# Reading a minibinder's interface with formyltetrahydrofolate deformylase

The binder covers a largely hydrophobic surface of formyltetrahydrofolate deformylase, made up of exposed strand edges, their neighbouring helices and a hairpin near the end of the target chain. The 70-residue minibinder lays its final strand between the exposed edges, while a loop and two helices wrap the hairpin. All structures and binding effects described here are computed, not measured.

Target sequence: MHCLGDLLIKHAEGKLDANITAVISNYDNLRGLVEKFDIPFEHVSHEGITREEHESRVCDIIKTYQHDVIVLAKYMRILSPNFVKQFQGKLLNIHHSFLPAFIGANPYKQAYERGVKIIGATSHFVTDDLDEGSIIAQDIIRVDHSYSWQAMRDAGHDVEKNVLSTALNLVLKDKVFVYNNKTVIL

Starting binder: MEEGEVLHPFPREFSEKKIRKLRKEYKEAEEKYKNDEFMKFIPEAALEFLKSVKIYAGDEDYKSLIIIIV

Each variant is built from and compared with the current lead, initially the starting binder. Substitutions always refer to the binder.

## Variant 1

What does K63I do to the binder's predicted affinity for the target?

Prediction: It raises it, and this variant becomes the current lead. Lys63, in the loop before the binder's strand, rests against target Ala18 and Asn19. Isoleucine instead contacts target Asp68 and Leu172 and pairs its backbone with Asn19. The pose shifts, changing the strand's pairing partners. A nonpolar side chain plausibly suits Leu172, though the shift may also contribute.

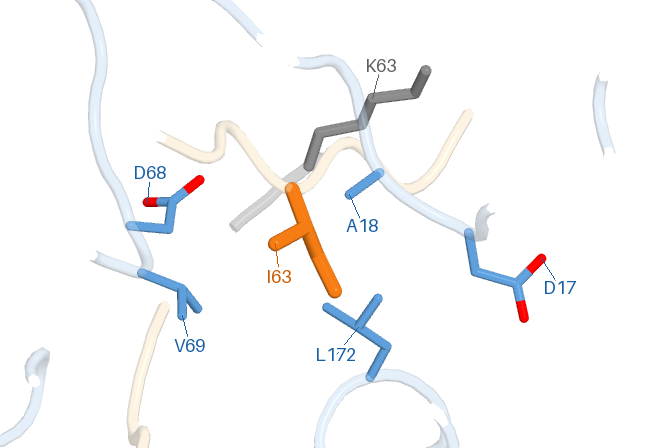
K63I near target Ala18, Asp68 and Leu172, with the old side chain gray (overlaid on the new pose), the new one orange and target residues blue. Each close-up shows one of several predicted models, with close polar atoms joined by dashes; the discussion ignores those that don't recur across predictions.

## Variant 2

Does L65Q give better predicted affinity than the current lead has?

Prediction: No, poorer affinity, so leucine stays. On the binder's strand, Leu65 nestles among target Ala18, Ile20, Val69 and Val71. Glutamine hydrogen-bonds to target Asn19, and its backbone switches from Asn19 and Thr21 to Asp68 and Val69. Binder Ile63 also leaves target Leu172. The polar contact apparently fails to repay the lost packing in this setting.

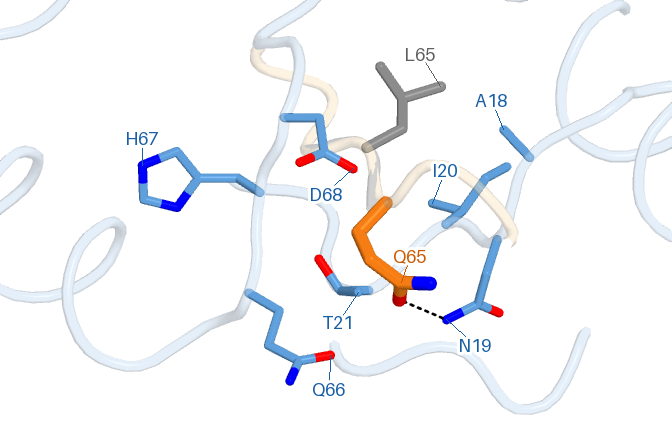
L65Q with target Asn19, Ile20, Thr21 and Asp68.

## Variant 3

How does the variant with E2L, P43A, I67Q and I69L compare with the current lead?

Prediction: It outperforms the lead in affinity, and all four substitutions carry forward. On the binder's strand, Gln67 gives up isoleucine's packing with target Leu4, Leu7 and Ile20 but hydrogen-bonds to the Val71 backbone. Leu69 keeps target Leu4, exchanging Leu30 and Ala73 for Val23 and Ser25. Binder Leu2 and Ala43 only graze target Tyr179 and Leu186, respectively. Satisfying a backbone polar group may help, but no substitution is isolated.

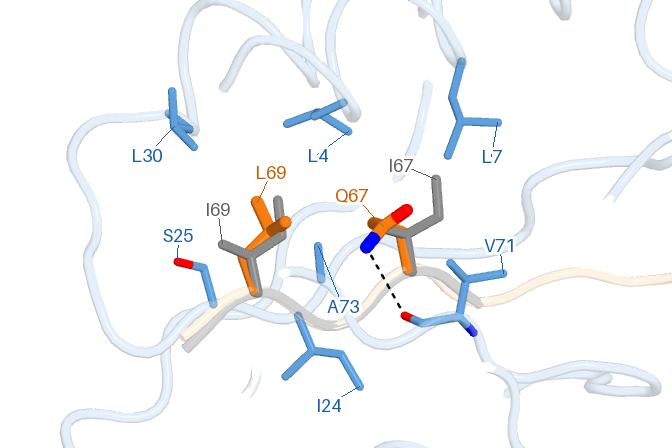
I67Q and I69L with target Leu4, Ile24, Ser25 and Val71.

## Variant 4

What do E3S, Y56T and L65Q together do to predicted affinity?

Prediction: They lower it, and the lead stands. Binder Ser3 preserves the backbone hydrogen bond to target Tyr179, and loop position 56 has no lasting contact either way. Gln65 again trades hydrophobic packing for a hydrogen bond to target Asn19 and changes backbone partners. The resemblance to variant 2 makes L65Q the likeliest cause.

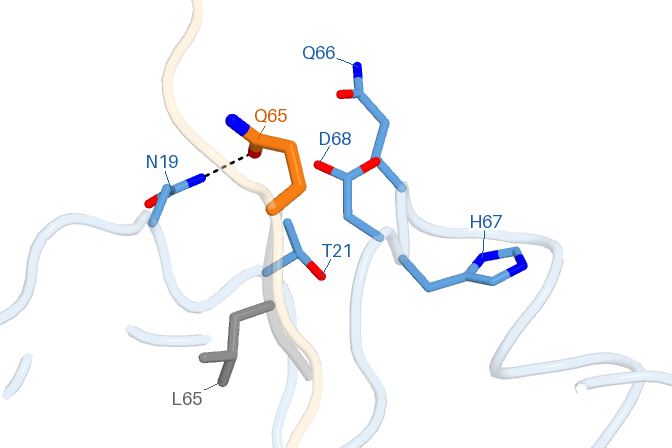
L65Q, with the old binder overlaid on the new pose, beside target Asn19, Thr21 and Asp68.

## Variant 5

Do V6W, F10H, S64H and I68L improve on the current lead's predicted affinity?

Prediction: No, affinity is far poorer, and none is kept. In the binder's first loop, Trp6 retains target Phe177 and Tyr179, but His10 abandons phenylalanine's site on Asp68, Val69 and Val171. Binder His64 gains hydrogen bonds to target Asp68 and Asp174, while Leu68 switches backbone partners from Val71 and Ala73 to Ala22 and Ile24. Lost aromatic packing and altered strand pairing could both be costly.

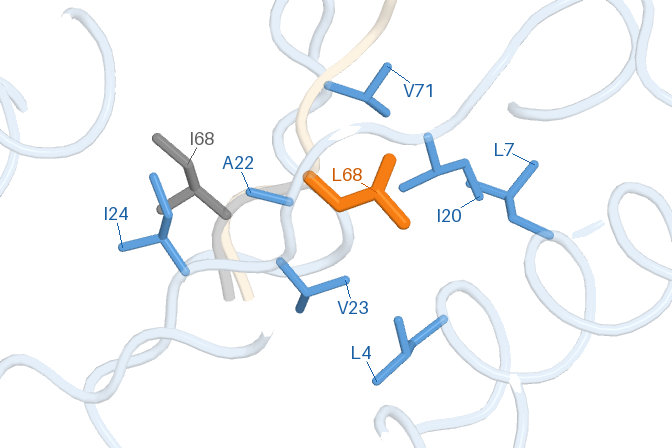
I68L with target Leu7, Ile20, Ala22 and Ile24.

## Variant 6

How does the A46P variant compare with the current lead in affinity?

Prediction: It falls far short and is dropped. Ala46, in the binder's second helix, sits against target Phe177. With proline, the complex cannot be modelled reliably, so its contacts are unknown. Proline lacks the backbone hydrogen-bond donor a helix needs and probably distorts this one.

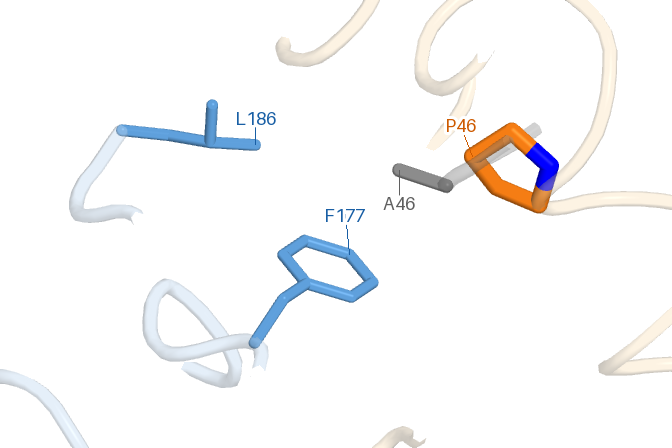
A46P with target Phe177 and Leu186.

## Variant 7

What do E3V, F10N, P11R and I68L do to predicted affinity?

Prediction: They lower it, leaving the lead unchanged. Binder Val3 keeps its backbone bond to target Tyr179, and Arg11 finds no stable partner. Asn10 only brushes the target site that phenylalanine occupies. Binder Leu68 gains target Tyr75 but loses Ile62 and the backbone pairing with Ala73. Positions 10 and 68 are suspects again, though their effects cannot be separated.

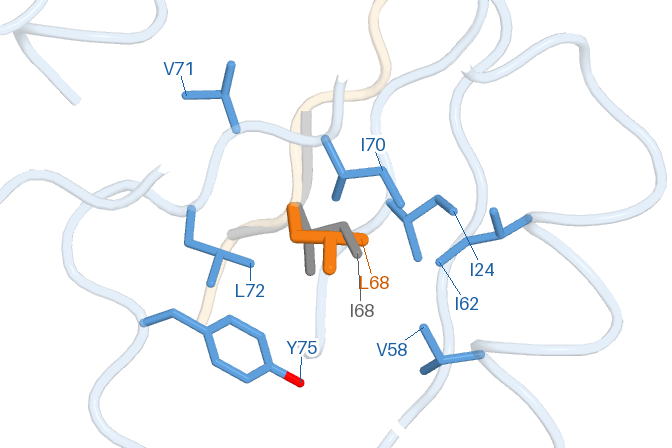
I68L with target Ile24, Ile62, Leu72 and Tyr75.

## Variant 8

Does I42V give better predicted affinity than the current lead has?

Prediction: No, about equal affinity, so isoleucine remains. From the binder's second helix, Ile42 touches target Tyr179, Val184 and Leu186. The shorter valine loses Tyr179 but holds the others, while binder Phe49 gains contact with target Phe177. A slightly smaller hydrophobic side chain seems sufficient here.

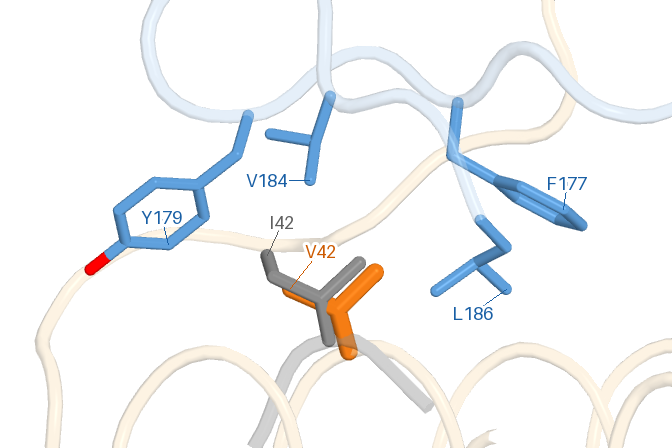
I42V with target Tyr179, Val184 and Leu186.

## Variant 9

How does the variant with A29K, F49W and L65Q compare with the current lead?

Prediction: It surpasses the lead in affinity and replaces it. In the binder's first helix, Lys29 reaches target Leu186, which alanine scarcely meets, and hydrogen-bonds to its backbone. In the second, Trp49 turns a glancing contact with target Phe177 into packing. Gln65 makes the same trade as before, the pose shifts, and binder Arg12 gains a salt bridge to target Asp68. Since L65Q fares worse alone, the longer helix side chains plausibly offset it or favor its strand pairing. Neither is tested separately.

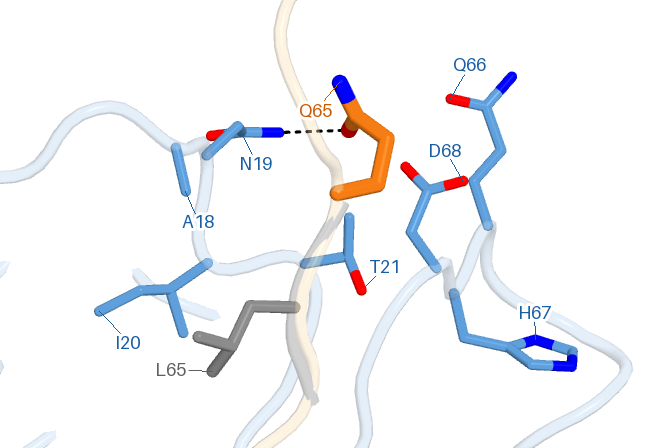
L65Q with target Asn19, Thr21, Gln66 and Asp68.

## Variant 10

What does L7I do to the binder's predicted affinity?

Prediction: Nothing meaningful; affinity holds steady and leucine stays. Binder loop position 7 pairs with target Val178 through its backbone, which either side chain evidently allows.

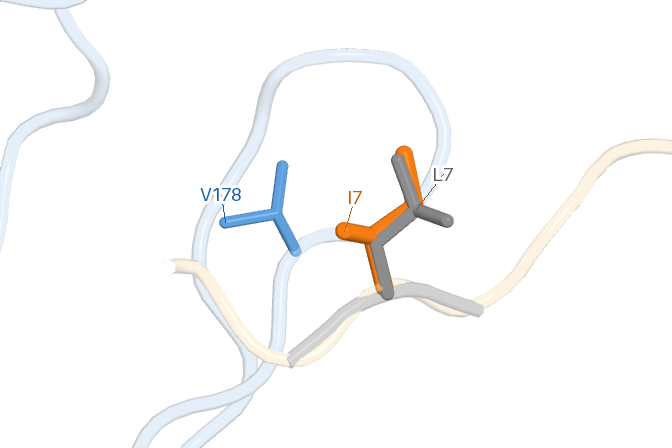
L7I with target Val178.

## Variant 11

Does E25M give better predicted affinity than the current lead has?

Prediction: No, about the same, and it is not adopted. Glu25, in the binder's first helix, has no persistent target contact in the lead. Methionine leans on target Lys175, while binder Ala43 loses target Leu186. Packing against a flexible lysine probably adds little.

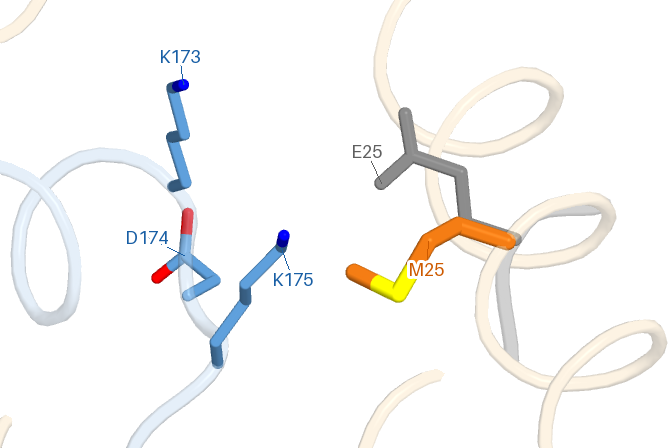
E25M with target Lys173, Asp174 and Lys175.

## Variant 12

How does the variant with R12Q, M39A and I42N compare with the current lead?

Prediction: Its affinity falls far short, so the lead stands. In the lead, binder Arg12 forms salt bridges with target Asp68 and Asp174, while Met39 and Ile42 cover the hairpin around target Val184. The variant yields no trustworthy placement on the target. Removing both positive charge and hydrophobic bulk may undermine two sites at once.

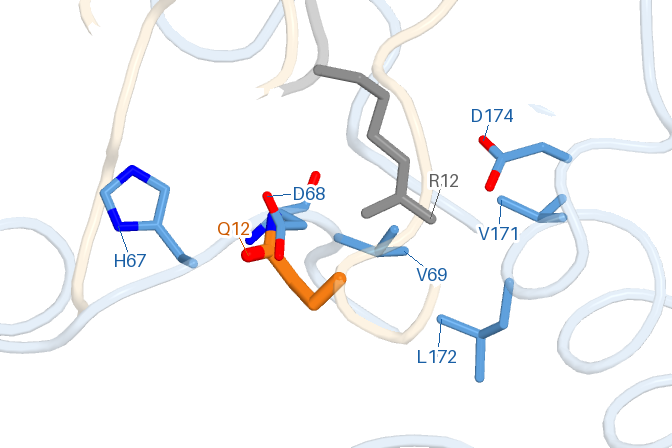
R12Q, overlaid on the earlier design's pose, with target Asp68, Leu172 and Asp174.

## Variant 13

What does Q65E do to the binder's predicted affinity?

Prediction: It barely changes it, and glutamine is retained. Glutamate loses the hydrogen bond to target Asn19 but preserves packing with Thr21 and Gln66 and backbone pairing with Asp68 and Val69. This suggests that the side-chain hydrogen bond is dispensable.

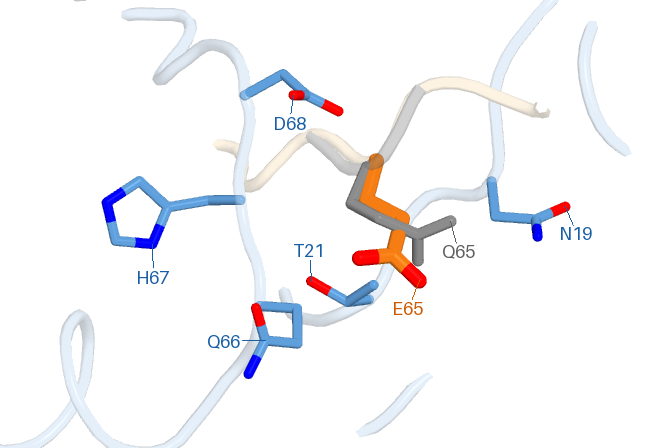
Q65E with target Asn19, Thr21, Gln66 and Asp68.

## Variant 14

Do F14R, I42M, Y62N and L69W improve on the current lead's predicted affinity?

Prediction: No, affinity is far poorer, and all are discarded. Binder Trp69 extends leucine's contacts to target Val58, Ile62 and Phe83. However, Met42 loses target Tyr179 and Leu186, Asn62 loses tyrosine's hydrogen bond to target Asp68, and Arg14 has no steady partner. Either these losses outweigh the added packing or tryptophan crowds its site; the contacts cannot settle which.

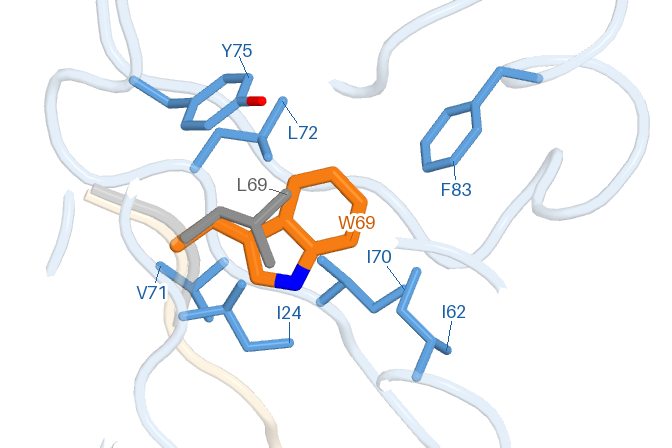
L69W with target Ile24, Ile62, Tyr75 and Phe83.

## Variant 15

How does the variant with L2Y, V6I, F10E and I63V compare with the current lead?

Prediction: It trails far behind in affinity and is set aside. Binder positions 2 and 63 keep their contacts, while Ile6 loses target Phe177. Of phenylalanine's target partners, Asp68, Val69, Gly89, Lys90 and Val171, Glu10 retains only Lys90. Binder Arg12 also loses its salt bridge to target Asp68. A negative charge probably suits this partly hydrophobic, aspartate-lined site poorly, though F10E is not isolated.

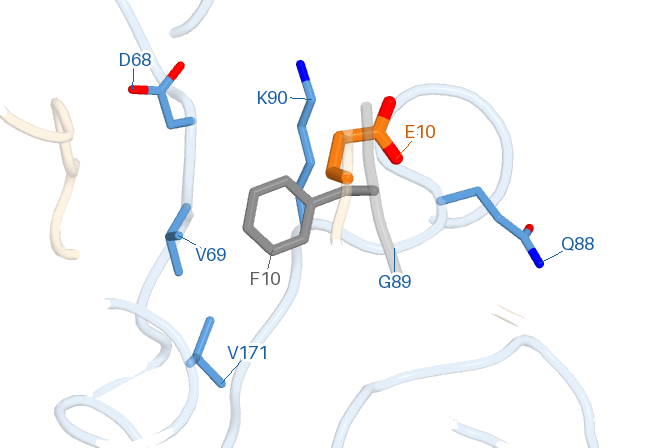
F10E with target Asp68, Val69, Lys90 and Val171.

## Variant 16

What do P9W, K29L, Q65N and L69V do to predicted affinity?

Prediction: They lower it sharply, and none carries forward. Binder Trp9 adds target Gly89 and Thr127, but neighbouring Phe10 loses Gly89 and Lys90. Binder Leu29 cannot hydrogen-bond to target Leu186, Asn65 adds a bond to target Gln66, and Val69 no longer reaches target Ile70. Binder Arg12 loses its salt bridge to target Asp68. These scattered losses may outweigh the gains.

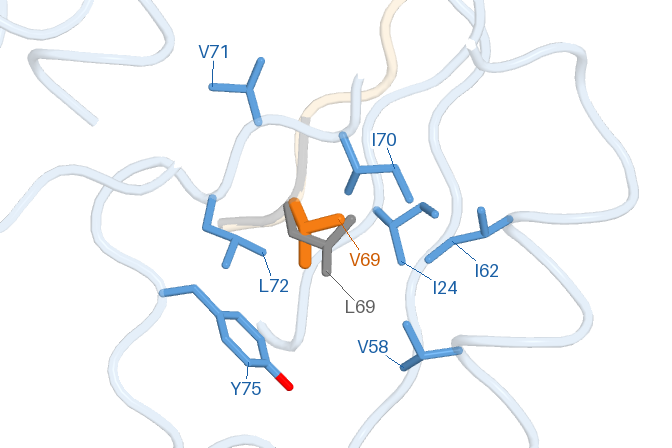
L69V with target Ile24, Ile70, Leu72 and Tyr75.

## What this target wants from a binder

The best design is variant 9, predicted to bind far better than the start, with a confidently modelled interface. It carries E2L, A29K, P43A, F49W, K63I, L65Q, I67Q and I69L.

Final binder: MLEGEVLHPFPREFSEKKIRKLRKEYKEKEEKYKNDEFMKFIAEAALEWLKSVKIYAGDEDYISQIQILV

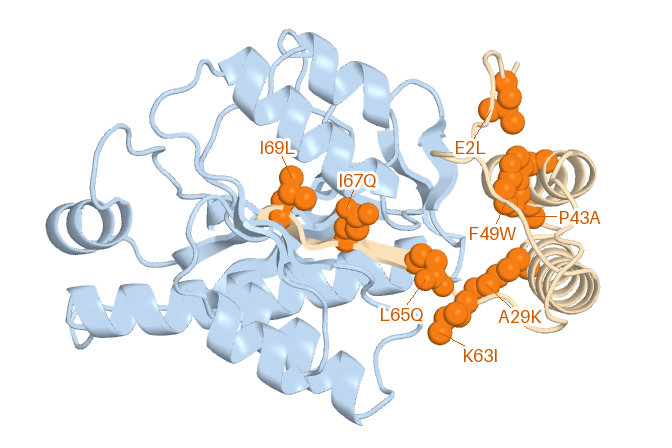
The final complex, with the target pale blue, the binder pale orange and side chains that differ from the start as orange spheres.

The predictions favor a binder strand, positions 64 to 70, that pairs with both target edges. Aliphatic side chains at 66 and 68 to 70 meet hydrophobic target residues, and Gln67 hydrogen-bonds to target backbone. Just before the strand, isoleucine is preferred to lysine at 63. Position 65 depends on context: leucine beats glutamine early on, yet glutamine and glutamate serve about equally in the final design.

Elsewhere, they favor binder Phe10 against target Val69 and Val171, and Arg12 between target Asp68 and Asp174. Over the target's hairpin, they favor isoleucine or valine at binder position 42 and alanine at 46, with Lys29 and Trp49 reaching target Leu186 and Phe177. Binder positions 7 and 25 tolerate the changes tried.

The clearest thing to avoid is proline at binder position 46. Polar replacements for Phe10 and combined removal of Arg12, Met39 and Ile42 also look unfavorable, although that evidence comes from variants with several substitutions.